# Fitting a minibinder to a Crp/Fnr regulator

How does a small protein hold on to a surface that mixes positive charge with greasy patches? Arginines and histidines need polar partners to replace the water they give up, while their nonpolar neighbours need close-fitting cover. That is the problem posed by a mostly helical site on a Crp/Fnr family transcriptional regulator from Dyadobacter.

Target sequence: MNKSRLITYLSHLHPIRPEFEELLSKKLQQHIFKKGRALREPLRSSSVWFVAHGILKASYYDQVGNEHVTRFWHEDEILLLEVNAYKSIPSADYLIMLEDTVLLSLPDHVIGYCLKNFREAHTLRAMLFHKDRDRAEVLGHLLKLPLADGYGKFREIYPVHRIPVKDVASYLGVHPKRISELRSKR

Starting minibinder, 64 residues: SIYEKMYRQSFEVFFKESGDFEKSYNEVLAINPGMSEKQKKKLYKLLKKEEKKLKKEKAEKEKQ

The two are predicted to dock like this:
């Protein structure tokens, strides 16, 4: 069951009381999207999402209409959309499903209730904020490496065979041909 | 920053329950491990401002 996947994930980070688990079971919303579905302005729906199945990208489009991929998420990852909108560079105008994807969301008023009523919710939020910060900083580190090394580390972090060449190339700031060449090498 | 918002929100809950600044500050530190001494001092100043704000809000509500 997809909701139990999130509850298990959170429990591995920090113990949660039965009342908190029951609330999550009742209030989590499941969303099933086909490959290629784009969610515009996802922050309007919820500030927090979880990937139960699939893989997706965050994109924004510049003034001339070119797509810029800024993040990827796959199974057992949390999307913290408010945090990603902090800088002056947009990072999540669209979420685009790279596969058939199952997301879980928690309505913002339920998040507020959890923070008011469960002390462990504050611990979990802090842990997730720090994990998201570490993941968001990955790109800056990869861009400082020679492309072959940066791509190699990208493969260690993400299931690269599930991500279109064009999207990896956009993320790493290179032409797709360079990624195609690296991918064809074993 | 969004991290400062997070710290203030946690502190508000802890402080409204305990009424004790040092206890509440230490609880925020405990759930946000790995802060440098410089970061801890910055957080302390931030939460002292939050304590003053919360006390002022409580005093204003009690006038009514």
């Amino acid at each position: 069951m997809n909701k139990s996947r999130l509850i298990t994930y959170l429990s591995h980070l920090h113990p949660i009381r039965p009342e908190f688990e029951e609330l999550l079971s009742k209030k989590l919303q499941q969303h099933i999207f086909k490959k290629g579905r784009a969610l515009r302005e996802p922050l309007r729906s919820s500030s927090v999402w979880f990937v139960a199945h699939g893989i997706l990208k965050a994109s924004y489009y510049d003034q001339v209409g070119n797509e810029h991929v800024t993040r990827f998420w796959h199974e057992d990852e949390i999307l913290l959309l408010e945090v990603n909108a902090y800088k002056s560079i947009p990072s999540a105008d669209y979420l685009i499903m790279l596969e058939d994807t199952v997301l879980l969301s928690l309505p913002d008023h339920v998040i507020g209730y959890c923070l008011k009523n469960f002390r462990e919710a504050h611990t979990l939020r802090a842990m997730l904020f720090h994990k998201d910060r570490d993941r968001a900083e990955v790109l800056g580190h990869l861009l400082k490496l020679p492309l072959a090394d940066g791509y190699g580390k990208f493969r260690e972090i993400y299931p690269v065979h599930r991500i279109p060449v064009k999207d990896v190339a956009s993320y790493l700031g290179v032409h797709p041909k360079r990624i195609s060449e690296l991918r064809s090498k074993r | 920053s969004i991290y400062e918002k997070m710290y203030r929100q946690s502190f508000e809950v802890f402080f409204k329950e305990s009424g004790d600044f040092e206890k509440s500050y230490n609880e925020v530190l405990a759930i946000n491990p790995g802060m440098s001494e410089k970061q801890k001092k910055k957080l302390y100043k931030l939460l002292k401002k939050e304590e003053k704000k919360l006390k002022k809000e409580k005093a204003e509500k009690e006038k009514q």

The binder's first helix lies along target residues R119, H122, R125, A126 and F129, with further contacts from its second helix and the following loop. Each step makes one or two swaps in the current lead, the best design so far. All structures and binding changes here are computed predictions, not lab measurements.

## Around the target's R119

Q: Which better describes the F14->L/E27->V variant: a stronger binder than the starting design, or a weaker one?

A: A much weaker one, by prediction. In the starting binder, F14 on the first helix rests against the target's R119 and H122, while E27 on the second forms a salt bridge with R119. The swaps remove an aromatic ring and a negative charge from around the same arginine, and the binder can no longer be placed reliably. Their separate costs cannot be told apart here.

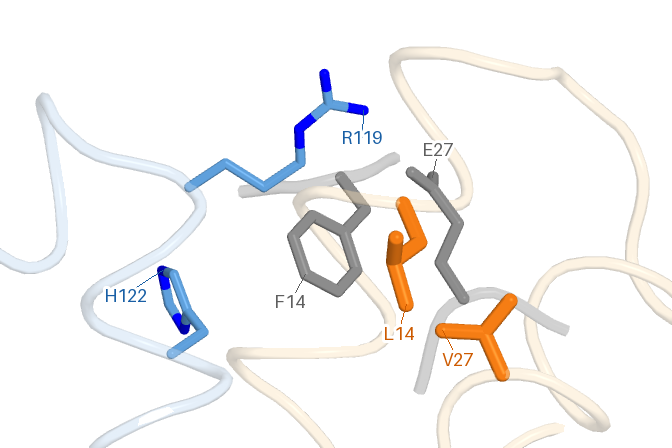
F14->L/E27->V beside target R119 and H122, with old side chains in gray, new ones in orange and target residues in blue. Each close-up shows one of several predicted models, with close polar atoms joined by dashes; the text follows the consensus of the predictions, so the two can differ.

Q: Verdict on E27->K?

A: Detrimental to predicted binding. The binder's glutamate pairs with the target's R119, whereas lysine brings a second positive charge close to it. The lost attraction, the added repulsion or both could be responsible.

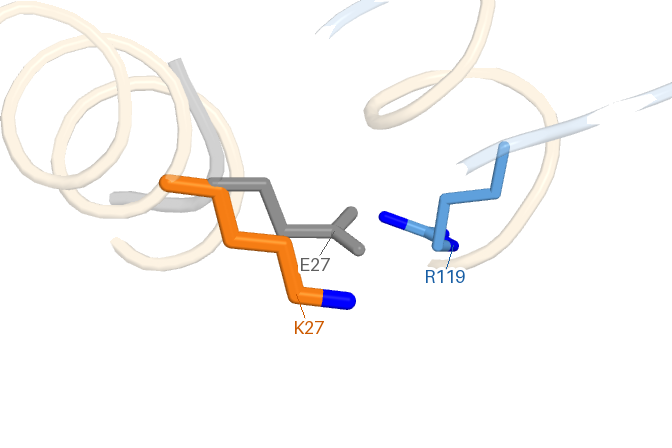
The binder's E27->K swap next to target R119.

Q: How does E27->G affect interface affinity: is it enhancing, neutral or detrimental?

A: Detrimental, as modelled. Glycine makes no lasting contact with the target and carries no charge, so losing the salt bridge to R119 may be enough to hurt. Its flexibility could also loosen the binder's second helix.

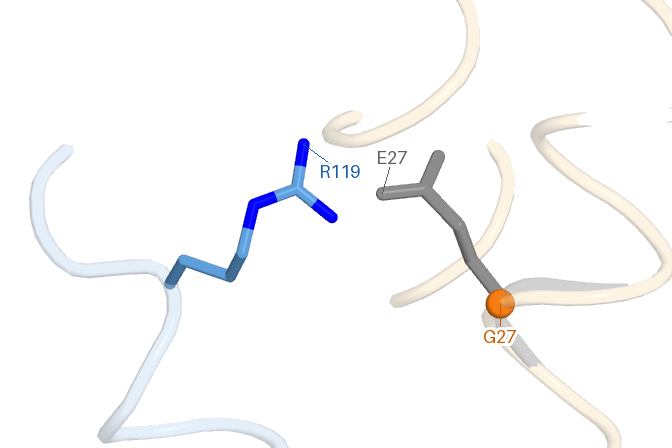
E27->G on the binder, shown with target R119.

## The loop beside the target's H130

Q: Is the N32->F variant predicted to improve on the current lead?

A: No, it is a step backward. The binder's loop residue N32 hydrogen-bonds to the target's H130; phenylalanine gives up that bond and leans on A126 instead. Elsewhere, binder I2 leaves target V83, and binder Y3 loses both its hydrogen bond to the target's F129 backbone and its contact with R133. The bulky ring seems to unsettle this end of the interface.

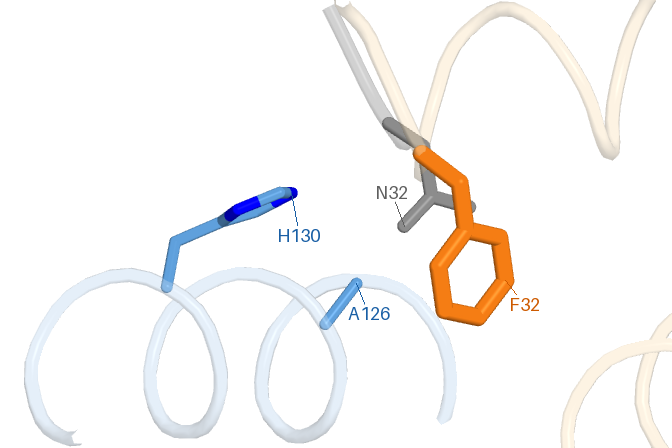
N32->F in the binder's loop, with target A126 and H130.

## The first helix at the target's H122 and R125

Q: Would you expect Q9->D/E27->I to help this binder engage the target?

A: No, it is predicted to hinder engagement severely, leaving no trustworthy bound arrangement. The binder's Q9 hydrogen-bonds to the target's R125, and aspartate offers a complementary charge but a shorter reach. Isoleucine, meanwhile, cannot replace E27's salt bridge to target R119. Since removing that acid already hurts by itself, this step cannot tell us whether D9 is tolerated.

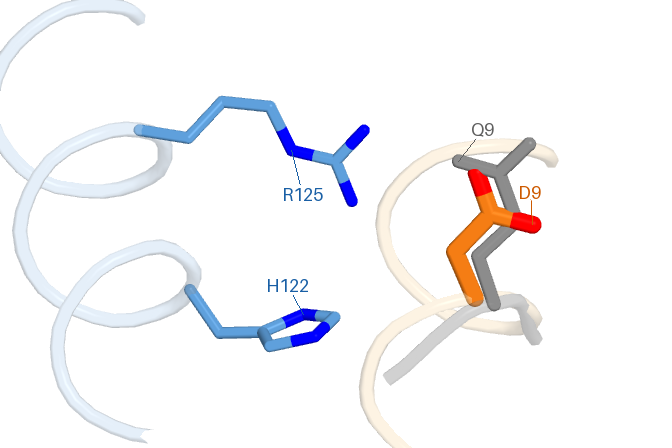
The Q9->D swap, with target H122 and R125.

Q: Is the Q9->E/S10->T variant a gain or a loss for binding?

A: A predicted gain. Glutamate has about the reach of glutamine and turns the hydrogen bond with the target's R125 into a salt bridge. Threonine keeps serine's hydrogen bonds to target H122 and R125 and still sits against H122, while adding a methyl group. The new charge pair is a plausible explanation, but neither swap is tested alone. Both are carried forward in the new lead.

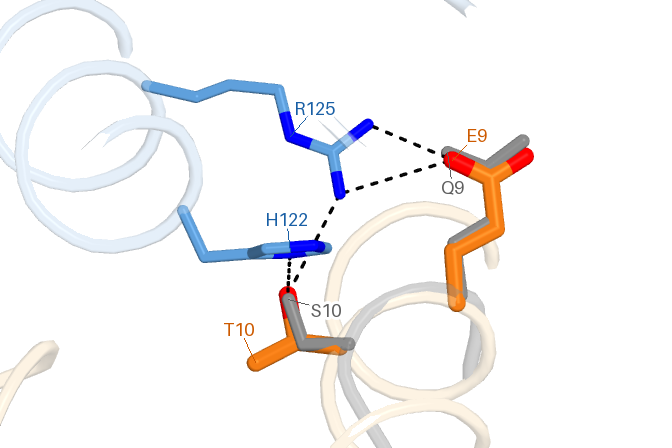
Q9->E/S10->T on the binder, facing target H122 and R125.

## Side-chain packing along the first helix

Q: Is the F14->L/E17->Q variant a stronger binder than the current lead, or a weaker one?

A: A far weaker one in the prediction, with no dependable placement on the target. In the lead, binder F14 lies against the target's R119 and binder E17 forms a salt bridge with it. Leucine lacks the flat ring and glutamine lacks the charge, so two partners of one arginine again change together.

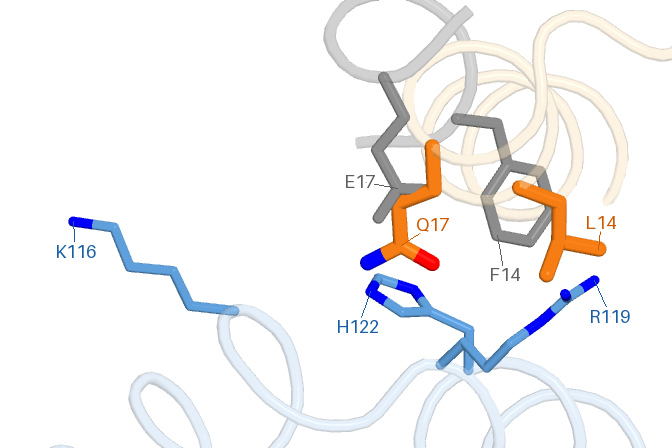
F14->L/E17->Q near target K116, R119 and H122.

Q: Verdict on F14->Q?

A: Strongly detrimental, as computed. Glutamine still touches the target's R119, but the binder shifts. Its Y3 and Y7 pick up contacts with target H130 and its T10 meets T123, while its I2 leaves E82 and V83 and its M6 leaves R125. This single swap suggests that the phenylalanine helps set the position of the whole helix.

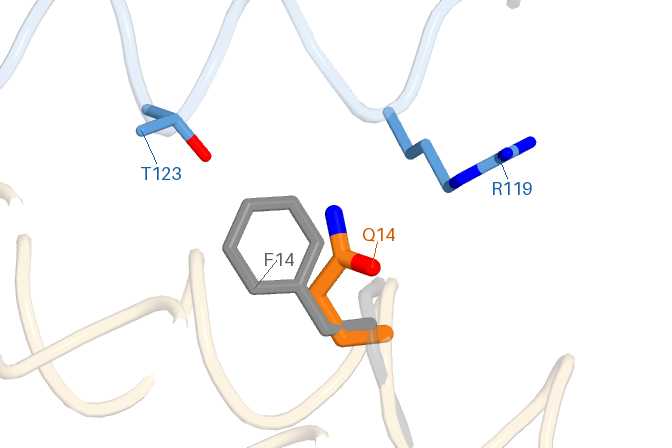
F14->Q with target R119 and T123, the old binder overlaid on the new pose.

Q: How would you classify the effect of M6->L/E27->W on affinity?

A: Highly detrimental in the model, which finds no convincing way to seat the binder. Its M6 normally fits against the target's R125, A126 and F129, and branched leucine may suit that surface less well than flexible methionine. But tryptophan also replaces the acid paired with target R119, so the blame cannot be pinned on leucine.

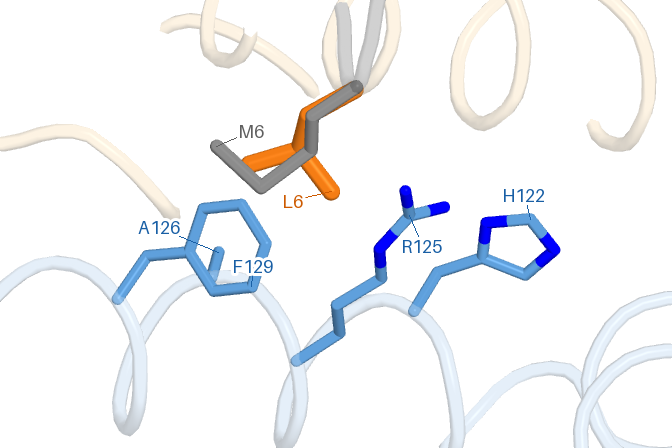
The M6->L swap among target H122, R125, A126 and F129.

Q: Is F14->R predicted to be an improvement on the current lead?

A: No, it is a large step backward, and the binder's position becomes uncertain. The swap replaces the ring lying against the target's R119 with another arginine. Repulsion is plausible, although neutral glutamine also fares badly here, which points to the missing ring as the shared problem.

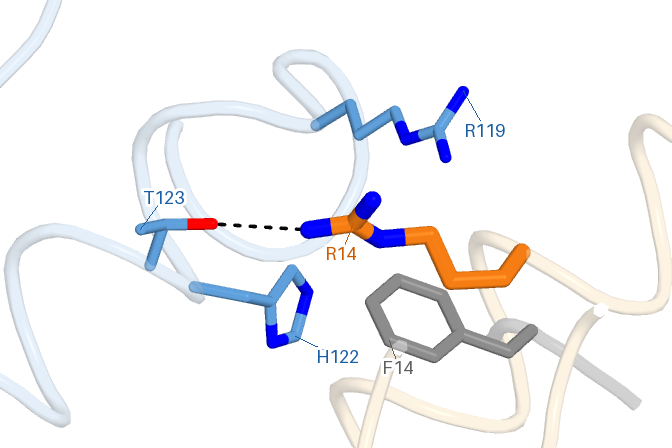
F14->R beside target R119, H122 and T123.

Q: Would you expect V13->F to help the binder engage the target?

A: Yes, it is expected to help. Valine reaches only the target's H122, while phenylalanine extends across K116, R119 and H122. A broad ring can cover both a histidine and the hydrocarbon stems of lysine and arginine, which apparently outweighs the lost contact between binder I31 and target T123. F13 joins the lead.

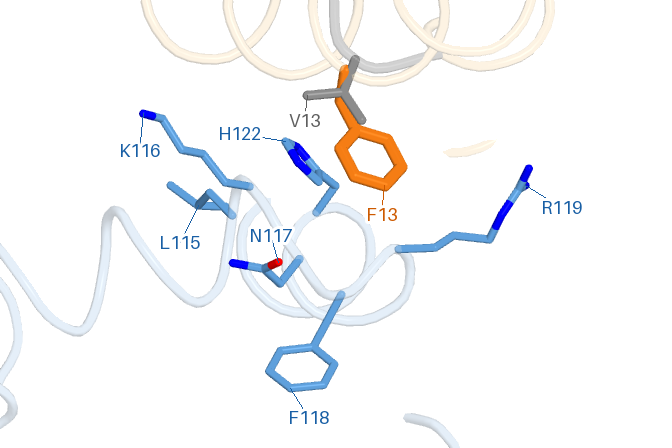
V13->F against the target stretch from L115 to R119, along with H122.

## The second and third helices

Q: Is K49->E a gain or a loss for binding?

A: Seemingly neither; the prediction is a wash. Position 49 is on the binder's third helix, and neither lysine nor glutamate holds a contact with the target from there. Added negative charge probably needs a nearby partner to matter. The lead keeps K49.

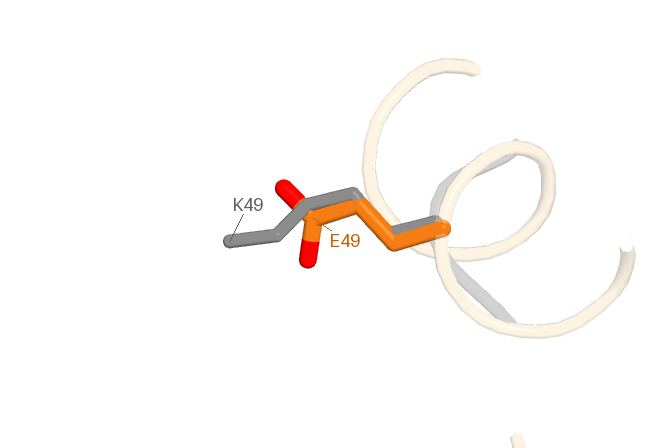
K49->E on the binder, with no target residue near enough to draw.

Q: Which better describes the E27->D variant: stronger than the current lead, or weaker?

A: Stronger, by prediction. Aspartate preserves the salt bridge to the target's R119 with a side chain one carbon shorter. Binder F13 now also touches target N117, and binder I31 regains T123. The shorter acid may allow a snugger fit, even though binder K23 ends up near the like-charged R119. D27 is carried forward.

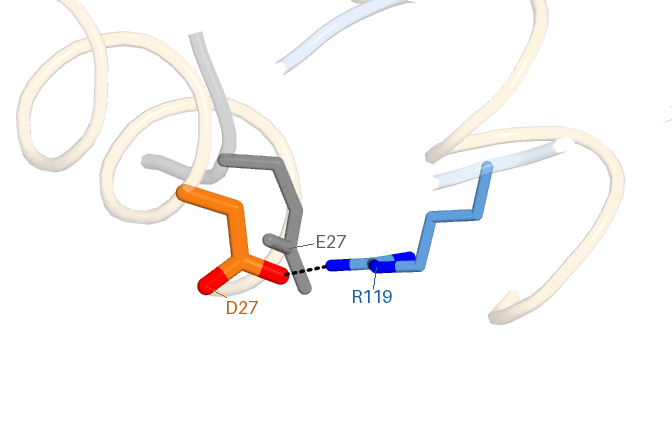
The binder's E27->D swap beside target R119.

## From the target's H122 toward F129

Q: Verdict on T10->M?

A: Detrimental to modelled binding. Methionine lies against the target's H122 and A126, but gives up threonine's hydrogen bonds to H122 and R125. Binder I31 also loses touch with A126. Extra nonpolar contact appears to be a poor trade for a well-placed hydroxyl.

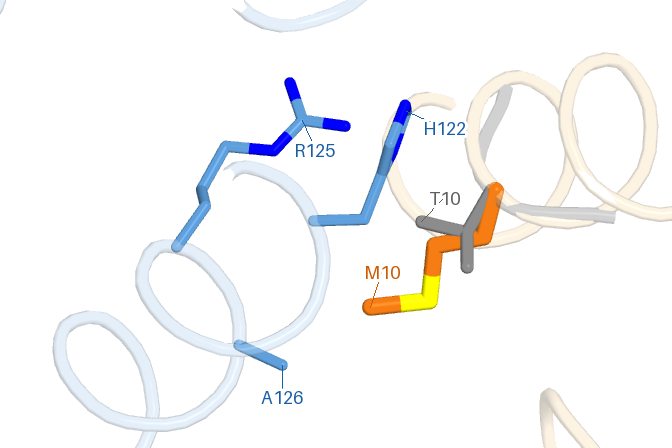
T10->M with target H122, R125 and A126.

Q: Is the effect of E9->H/T10->N on affinity enhancing, neutral or detrimental?

A: Sharply detrimental, according to the prediction. Histidine reduces the salt bridge with the target's R125 to a hydrogen bond, and asparagine bonds to H122 but not R125. Binder Y3 also loses its bond to the target's F129 backbone. Both swaps take something from R125, which may explain the size of the drop.

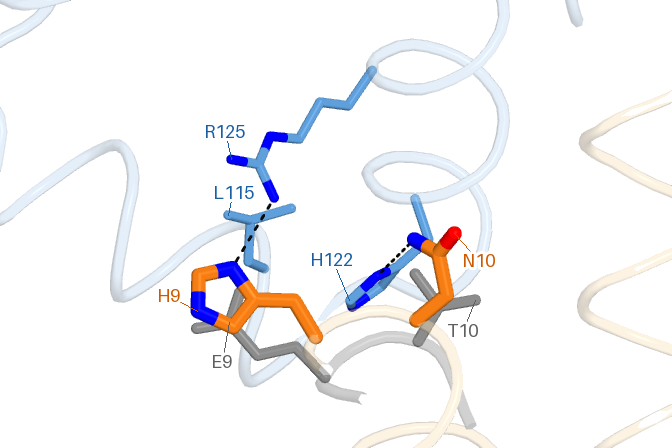
E9->H/T10->N near target L115, H122 and R125.

Q: Is the I2->M variant predicted to improve on the current lead?

A: No, the two are roughly equal. At the tip of the binder's first helix, isoleucine touches the target's E82, V83 and F129, while methionine keeps only F129. The contacts with E82 and V83 therefore seem to contribute little. The lead retains I2.

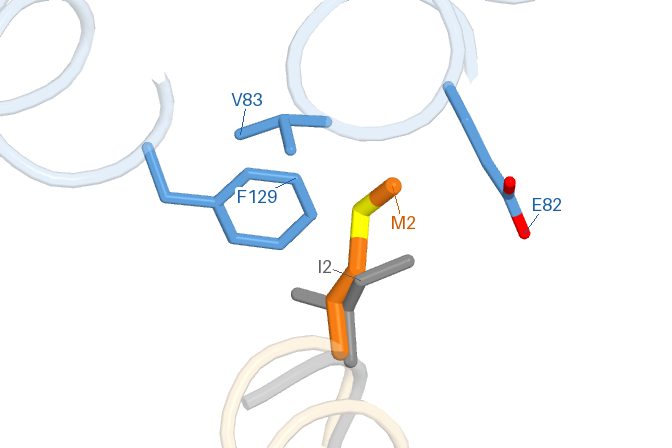
I2->M with target E82, V83 and F129.

Q: Would you expect M6->V to help engagement?

A: No, it is predicted to hinder it. Valine touches the same target residues, R125, A126 and F129, and binder I2, I31 and N32 even gain contacts with target Y86, M127 and A126, respectively. However, binder T10 loses its hydrogen bonds to H122 and R125, as does Y3 to the F129 backbone. The shorter, branched side chain may seat the helix in a way that spoils those bonds, and the lead keeps M6.

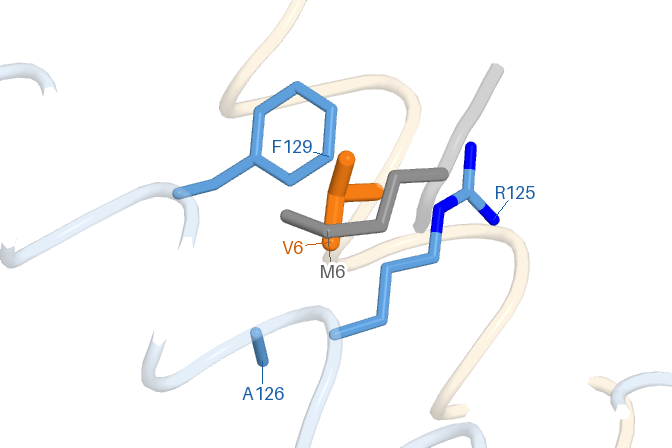
M6->V against target R125, A126 and F129.

## The interface as a whole

The best design carries Q9->E/S10->T/V13->F/E27->D. It is predicted to bind far better than the starting design, with a confidently modelled interface.

Its sequence: SIYEKMYRETFEFFFKESGDFEKSYNDVLAINPGMSEKQKKKLYKLLKKEEKKLKKEKAEKEKQ

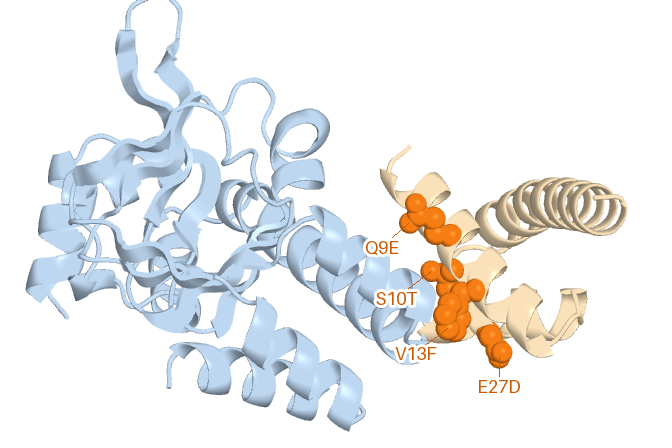
The final complex, with the target in pale blue, the binder in pale orange and the side chains changed from the start as orange spheres.

Around the target's R119, the predictions favor aromatic rings at binder positions 13 and 14 and acids at 17 and 27. Aspartate does better than glutamate at 27, while E17 is never tested alone. At the target's H122 and R125, they favor glutamate at binder position 9 together with a small hydroxyl-bearing side chain at 10.

Toward the target's F129 and H130, the predictions prefer methionine at binder position 6 and a hydrogen-bonding asparagine at 32. The bond from binder Y3 to the target backbone also looks worth protecting, since it disappears in several weaker-predicted variants. Binder positions 2 and 49 tolerate the swaps tried.

The changes to avoid are removing the ring at 14 or the negative charge at 27, shortening 6 to valine, and trading the hydrogen bonds at 10 or 32 for nonpolar bulk. As modelled, this target favors an acid within reach of both R119 and R125, with added packing only where it leaves the polar contacts intact.